# Designing a nanobody against ribosomal protein uL23

The target is large ribosomal subunit protein uL23 from unclassified Mycoplasmatales, possibly a single domain of it.

Target sequence: MIIQKPILSEKSKLIHQNNNNVYSFYVLPSANKYQIKDALQKMFQVKIKKIRTSRQKPVLQKTKYLQKLPGKIYTKPSKKAFIELSSGQKLPNIFQE

Starting nanobody, numbered sequentially along the chain: QVQLVESGGSLVQPGGSLRLSCAASGRTSSIYWVGWFRQAPGKEREFVAAIIWGGNITNYADSAKGRFTLSRDNTKNTVYLQMNSLKPDDTAVYYCAAQTHLYYPGVVEGYNYWGQGTQVTVSS

The two are predicted to dock like this:
């Protein structure tokens, strides 16, 4: 599924308090912003004014027990989407808290 | 942890109206969507309509558009389905459902809590 879950970090709460039309989601890493926009507009029946995406590259995990083992352990890829809804539209608090 | 109780199903004439109610209790703060589904004899359960919990965003199946309206009572944790211009094809058991993990509102597999169902019969 393209839309995975809302992002409810402390940073997301602060951003939302300053602009209550902005929401953040974890999304499928292979999805482009046009696919994400279409999925969100279809899911929530809203108009999205702006969308930005940010892909987190896999990062090598350092563990003290695995530093000398063959192979490497990486974090899973993830992608974040930040949307701004058209004026007059809001999602419920569960998506910002 | 969520309980759902439907009510309001009855026998009505074609062209009539009914209002179904779905009362939610338990950990209702975890709900994303509340949906109505229906199942006629010998058919698969099909999507009718869904409303976002805590808001007014709605999704309607094509068969419901223009005839059915969802609403909420914020103070009673209750969702209503107003059904107008009822047809014999609307005869089914109507189920209220809730999803506590975000998924598309029109997809049956996204709903992890279900009511017992309420029978709607449209017949002359």
């Amino acid at each position: 599924m393209i839309i995975q879950k809302p992002i409810l970090s402390e940073k997301s709460k602060l951003i939302h308090q300053n602009n209550n039309n902005v929401y953040s989601f974890y999304v499928l890493p292979s999805a482009n912003k046009y696919q994400i926009k279409d999925a969100l507009q279809k899911m929530f029946q809203v108009k999205i004014k702006k969308i930005r995406t940010s892909r987190q590259k896999p990062v090598l995990q350092k563990t003290k027990y695995l530093q000398k083992l063959p192979g490497k352990i990486y974090t899973k890829p993830s992608k974040k989407a930040f949307i701004e809804l058209s004026s007059g539209q809001k999602l419920p608090n569960i998506f910002q808290e | 942890q969520v309980q759902l109780v439907e009510s309001g199903g009855s026998l009505v004439q074609p062209g009539g109206s009914l209002r179904l109610s779905c009362a939610a209790s338990g950990r209702t703060s975890s709900i994303y969507w509340v949906g109505w589904f229906r199942q006629a004899p010998g058919k698969e359960r099909e999507f009718v309509a869904a409303i976002i919990w805590g808001g007014n965003i709605t999704n309607y199946a094509d068969s419901a558009k223009g005839r059915f309206t969802l609403s909420r009572d914020n103070t009673k944790n209750t969702v209503y389905l107003q059904m107008n211009s009822l047809k014999p094809d609307d005869t089914a058991v109507y189920y209220c459902a809730a999803q506590t993990h975000l998924y598309y509102p029109g997809v049956v597999e996204g709903y992890n809590y279900w009511g017992q169902g309420t029978q709607v019969t449209v017949s002359s």

All structures and outcomes here are computed, and none has been checked by experiment.

## Step 1: Y to F at position 103

Does the binder's CDR3 need this hydroxyl?

Prediction: Expected affinity is essentially unchanged, so the starting design remains the incumbent, the best so far. Either ring rests against target M1, suggesting the hydroxyl adds little, though binder W33 loses contact with target M43.

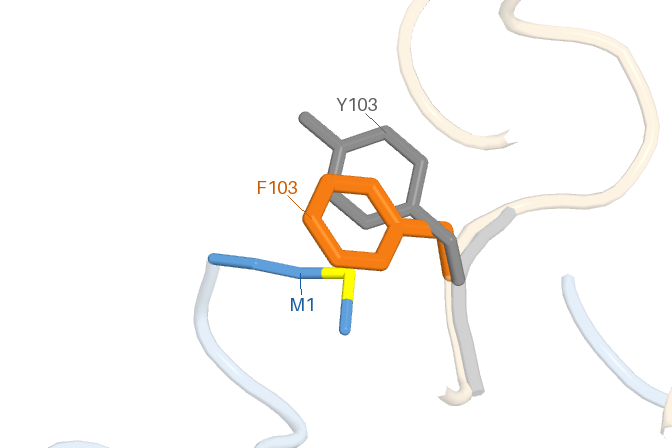
Y to F at position 103 beside M1, with the old side chain gray, the new one orange and target residues blue. Only one of the repeated predictions is pictured each time, with dashes for its possible hydrogen bonds; the description keeps to bonds found in a majority of the models.

## Step 2: I to L at position 31, L to A at position 102

What follows from changing CDR1 and CDR3 together?

Prediction: The effect is strongly negative, with no reliable binding pose. Binder I31 only grazes target I94, whereas L102 lies against target P6, F25, M43, F44 and F95. Shortening that central hydrophobic side chain is the likelier cause, though it is not tested alone.

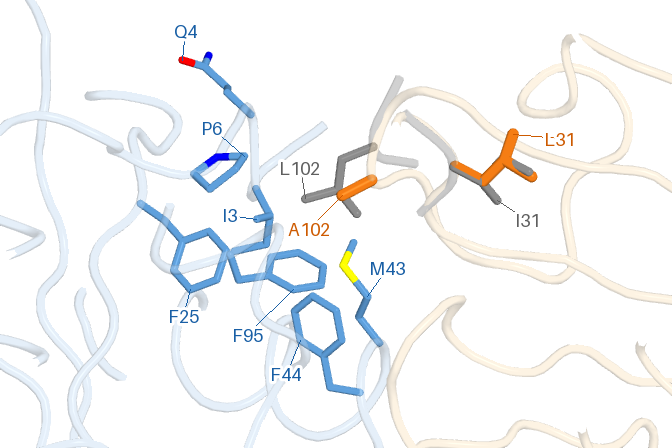
Both substitutions overlaid on the incumbent's pose, near target P6, F25, M43, F44 and F95.

## Step 3: I to W at position 52, Y to L at position 104

Can CDR2 gain a ring while CDR3 gives one up?

Prediction: The modelled interface deteriorates sharply, and the binder cannot be placed with confidence. Binder I52 sits against target F44, P92 and F95, where tryptophan may be too bulky. Leucine might also cover target M1 and M43 less well than Y104.

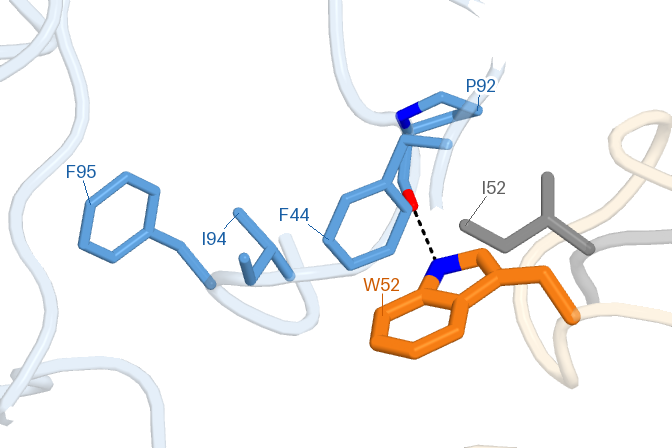
I to W at position 52, among target F44, P92, I94 and F95.

## Step 4: Y to R at position 104, P to I at position 105

How do these neighboring CDR3 substitutions fare?

Prediction: They are computed to be highly unfavorable, leaving no dependable pose. Arginine would bring charge to the nonpolar target M1 and M43. Binder P105 only brushes M43, but may help hold the loop's shape. Either change could be responsible.

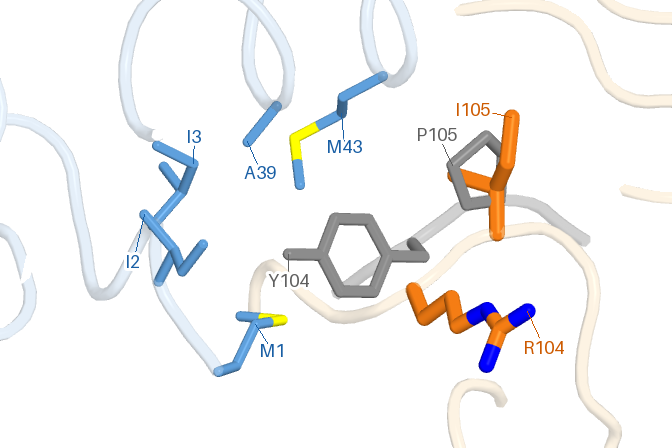
Both substitutions overlaid on the incumbent's pose, near target M1, I2 and M43.

## Step 5: W to F at position 33

What does a smaller ring do in CDR1?

Prediction: It is expected to enhance affinity, and this variant becomes the incumbent. Both rings meet M43 and F44 on a target helix, so the contacts alone do not explain the gain. The compact, nonpolar phenyl ring may fit more comfortably.

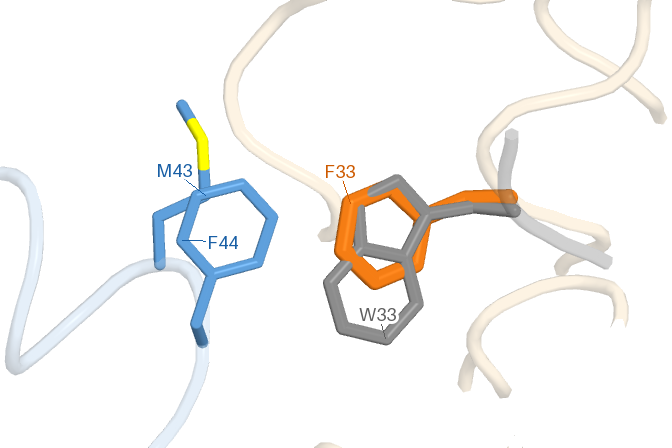
W to F at position 33, against target M43 and F44.

## Step 6: P to M at position 105

How does a flexible side chain compare with proline?

Prediction: The effect is negative. Proline now rests on target M43, whereas methionine contacts F44 instead, and binder I57 loses its own contact with F44. Removing proline's backbone constraint may disturb the fit.

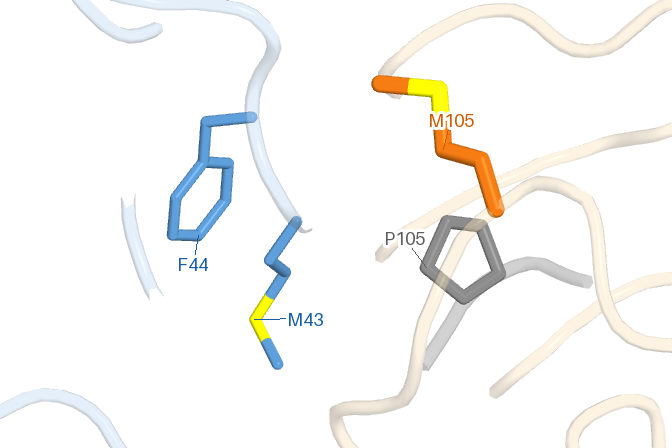
P to M at position 105, near target M43 and F44.

## Step 7: F to Y at position 33, I to L at position 52

What comes of adding a hydroxyl and moving a methyl branch?

Prediction: The modelled interface deteriorates. Binder L52 keeps isoleucine's partners, target F44, P92 and F95. Y33 trades packing on target M43 and F44 for a hydrogen bond to the M43 backbone, possibly a poor exchange. Binder I57 also loses contact with target Q45.

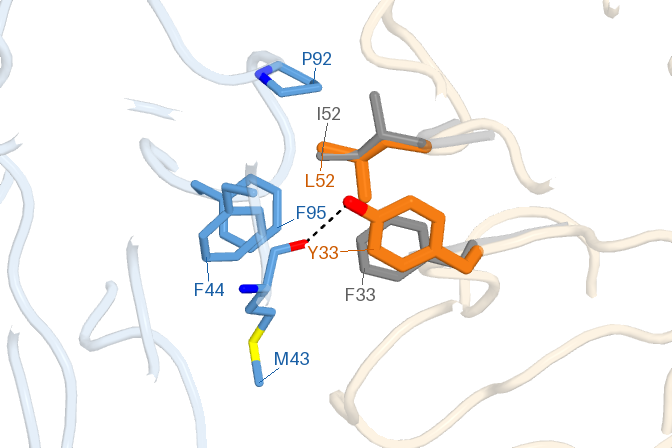
The substitutions at positions 33 and 52, with target M43, F44, P92 and F95.

## Step 8: Y to G at position 32, T to S at position 58

Can these side chains be trimmed?

Prediction: Trimming is expected to reduce affinity greatly, and no convincing pose emerges. Binder Y32 covers target P6, I94 and F95, while T58 hardly reaches target Q45. Losing the ring probably matters more, although the pair is not separated.

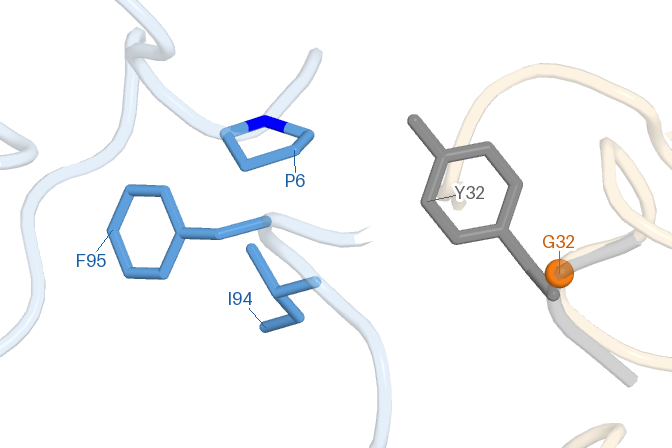
Y to G at position 32, facing target P6, I94 and F95.

## Step 9: Y to G at position 104

What happens without this CDR3 side chain?

Prediction: Its removal is computed to be unfavorable. In the incumbent, Y104 packs against target M43 and hydrogen-bonds to the target's I2 backbone. Glycine keeps only a faint M43 contact, and binder I57 loses target Q45. The tyrosine appears to help secure the target's N-terminus.

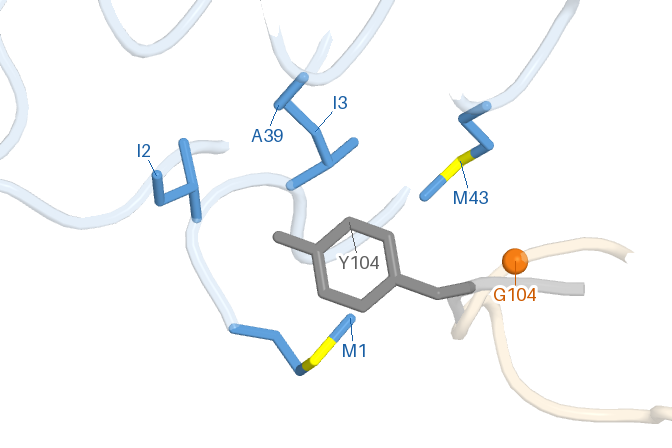
Y to G at position 104, near target M1, I2 and M43.

## Step 10: I to N at position 57

How does an amide suit this part of CDR2?

Prediction: The modelled interface improves, giving a new incumbent. Isoleucine leans on target F44 and Q45, whereas asparagine hydrogen-bonds to the Q45 backbone. Binder N59 also gains packing on Q45 and a hydrogen bond to the target's M43 backbone. This edge of the site seems to favor polar partners.

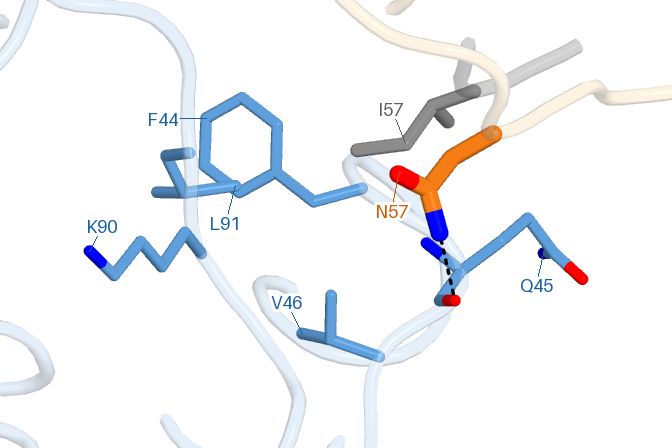
I to N at position 57, beside target F44, Q45 and V46.

## Step 11: S to R at position 30

Does a long, charged side chain matter here in CDR1?

Prediction: The effect is about neutral, and the incumbent stays. Serine and arginine each only skim target I94, suggesting a peripheral position.

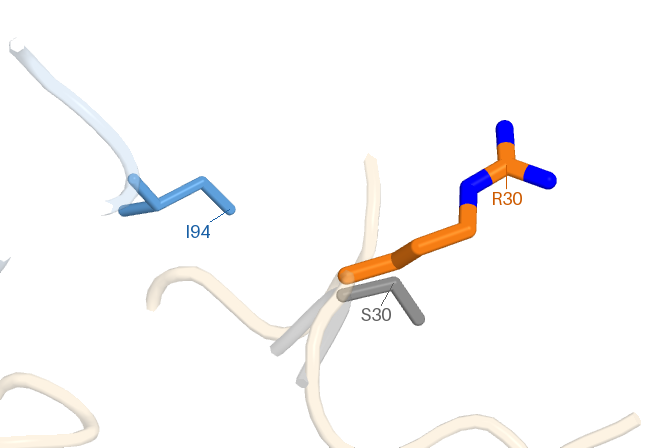
S to R at position 30, near target I94.

## Step 12: F to M at position 33, Y to F at position 103

Can methionine replace a ring while another ring sheds its hydroxyl?

Prediction: The pair is computed to be very unfavorable, with no trustworthy pose. The substitution at position 103, beside target M1, is neutral in step 1. Suspicion therefore falls on position 33, where flexible methionine may fit target M43 and F44 less well than a flat ring.

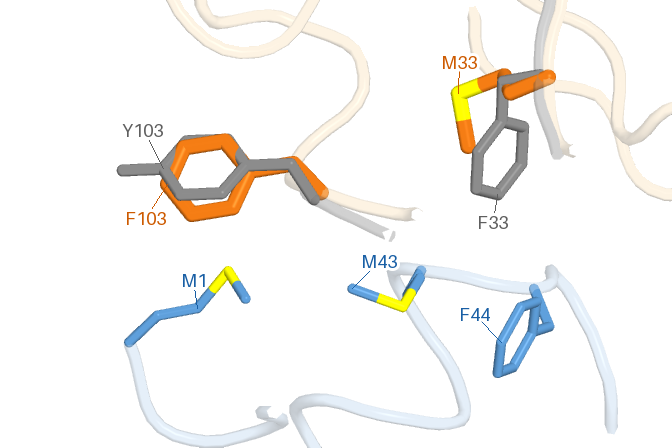
Both substitutions overlaid on the incumbent's pose, with target M1, M43 and F44.

## Step 13: F to Y at position 33

What does this substitution do alone?

Prediction: It is expected to reduce affinity severely, and the binder's placement becomes uncertain. Only a hydroxyl is added to the ring facing target M43 and F44. Together with step 7, this suggests the spot accommodates a polar tip poorly.

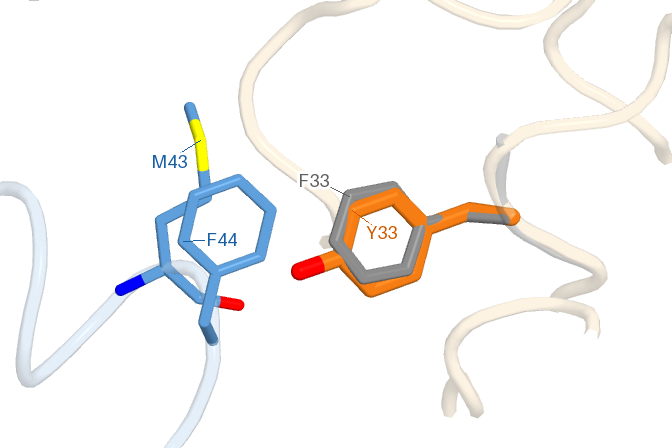
F to Y at position 33 overlaid on the incumbent's pose, by target M43 and F44.

## Step 14: I to L at position 52, G to M at position 55

How do these nonpolar CDR2 substitutions perform together?

Prediction: The effect is positive, and both enter the incumbent. Binder L52 retains target F44, P92 and F95. Where glycine scarcely reaches target P92, M55 lies along the loop formed by K90, L91 and P92. The added packing plausibly helps, but neither substitution is tested alone.

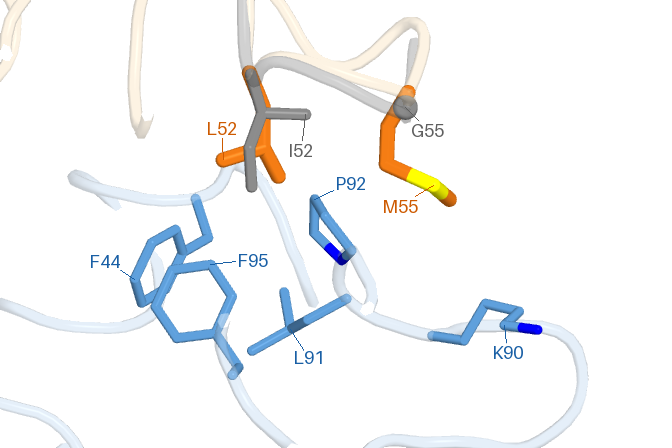
The substitutions at positions 52 and 55, with target F44, K90, L91, P92 and F95.

## Step 15: F to W at position 33, Y to S at position 103

What if one ring grows and another is removed?

Prediction: The modelled interface deteriorates markedly. Binder W33 keeps target F44 but loses M43, and S103 makes only glancing contact with target M1 and M43. Binder N57 and N59 also lose their hydrogen bonds to target Q45. Step 5 already favors F over W, but both substitutions may contribute.

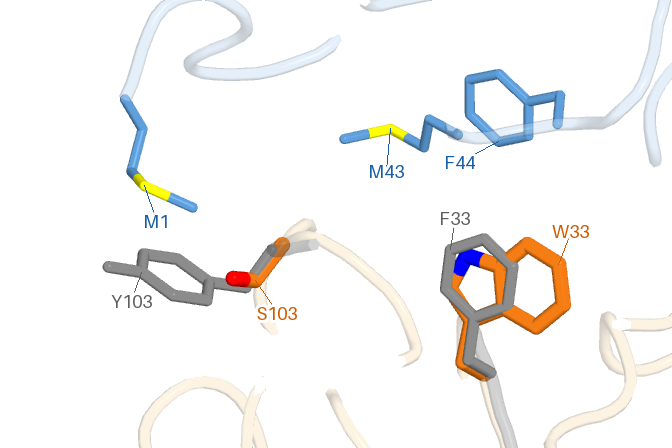
The substitutions at positions 33 and 103, with target M1, M43 and F44.

## Step 16: M to Y at position 55

How does a ring compare with methionine on the target loop?

Prediction: The effect is strongly negative. Tyrosine keeps target K90, L91 and P92 and even adds a hydrogen bond to the L91 backbone, so the contacts do not account for the loss. A rigid ring may adapt less readily to this surface.

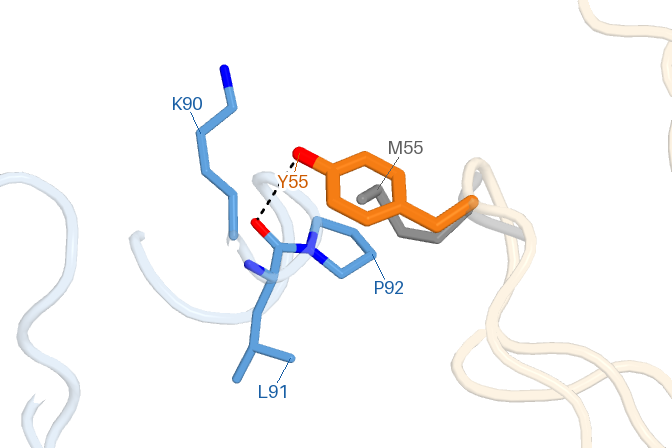
M to Y at position 55, along target K90, L91 and P92.

## Step 17: N to I at position 57

What does restoring isoleucine do in this background?

Prediction: It is expected to reduce affinity substantially. Packing replaces N57's hydrogen bonds to the backbone of target F44 and Q45. Binder N59 loses its Q45 packing and its bond to the target's M43 backbone. A new bond from the binder's T58 backbone to Q45 apparently cannot compensate.

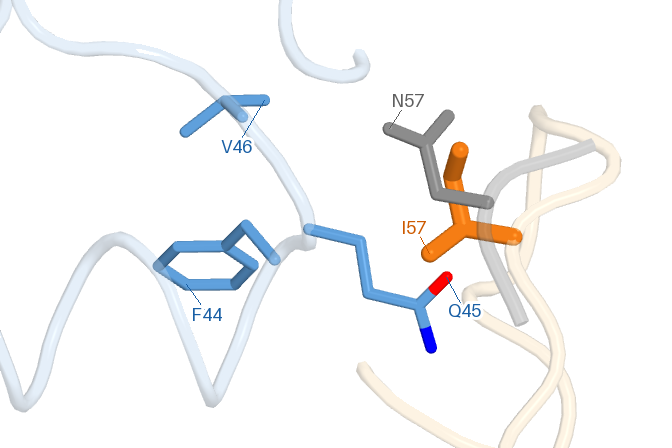
N to I at position 57, beside target F44, Q45 and V46.

## The resulting design

The best design comes from step 14 and carries W to F at position 33, I to L at position 52, G to M at position 55 and I to N at position 57. It is predicted to bind far better than the start, with moderate confidence in the modelled interface.

Final sequence: QVQLVESGGSLVQPGGSLRLSCAASGRTSSIYFVGWFRQAPGKEREFVAAILWGMNNTNYADSAKGRFTLSRDNTKNTVYLQMNSLKPDDTAVYYCAAQTHLYYPGVVEGYNYWGQGTQVTVSS

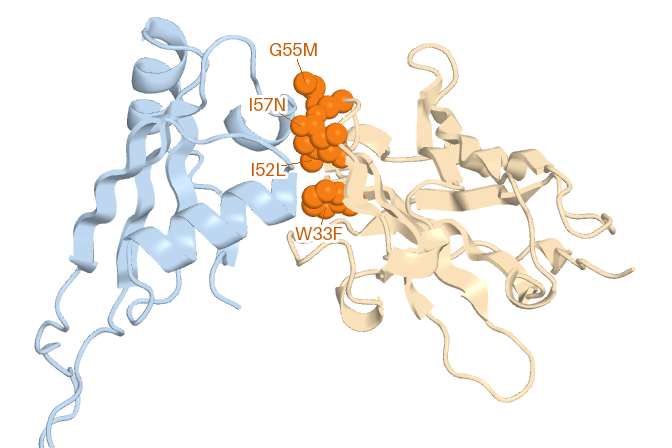
The final complex, with the target pale blue, the binder pale orange and side chains that differ from the start as orange spheres.

## What this target wants from a binder

The predictions favor hydrophobic coverage of target M43, F44 and F95, supplied by binder F33, L102 and an aliphatic residue at position 52. Binder Y32 extends this over target P6 and I94. Near the target's N-terminus, they favor Y or F at binder position 103, followed by Y104 and P105.

Along the edge, binder N57 and N59 supply amides for the target backbone from M43 to Q45, while flexible M55 suits the loop from K90 to P92.

The predictions argue against tyrosine at binder positions 33 and 55, isoleucine at 57, methionine at 105 and glycine at 104. Shrinking Y32 or L102 and enlarging position 52 also look risky, though these are tested only in pairs. An added hydrogen bond does not by itself ensure better predicted binding.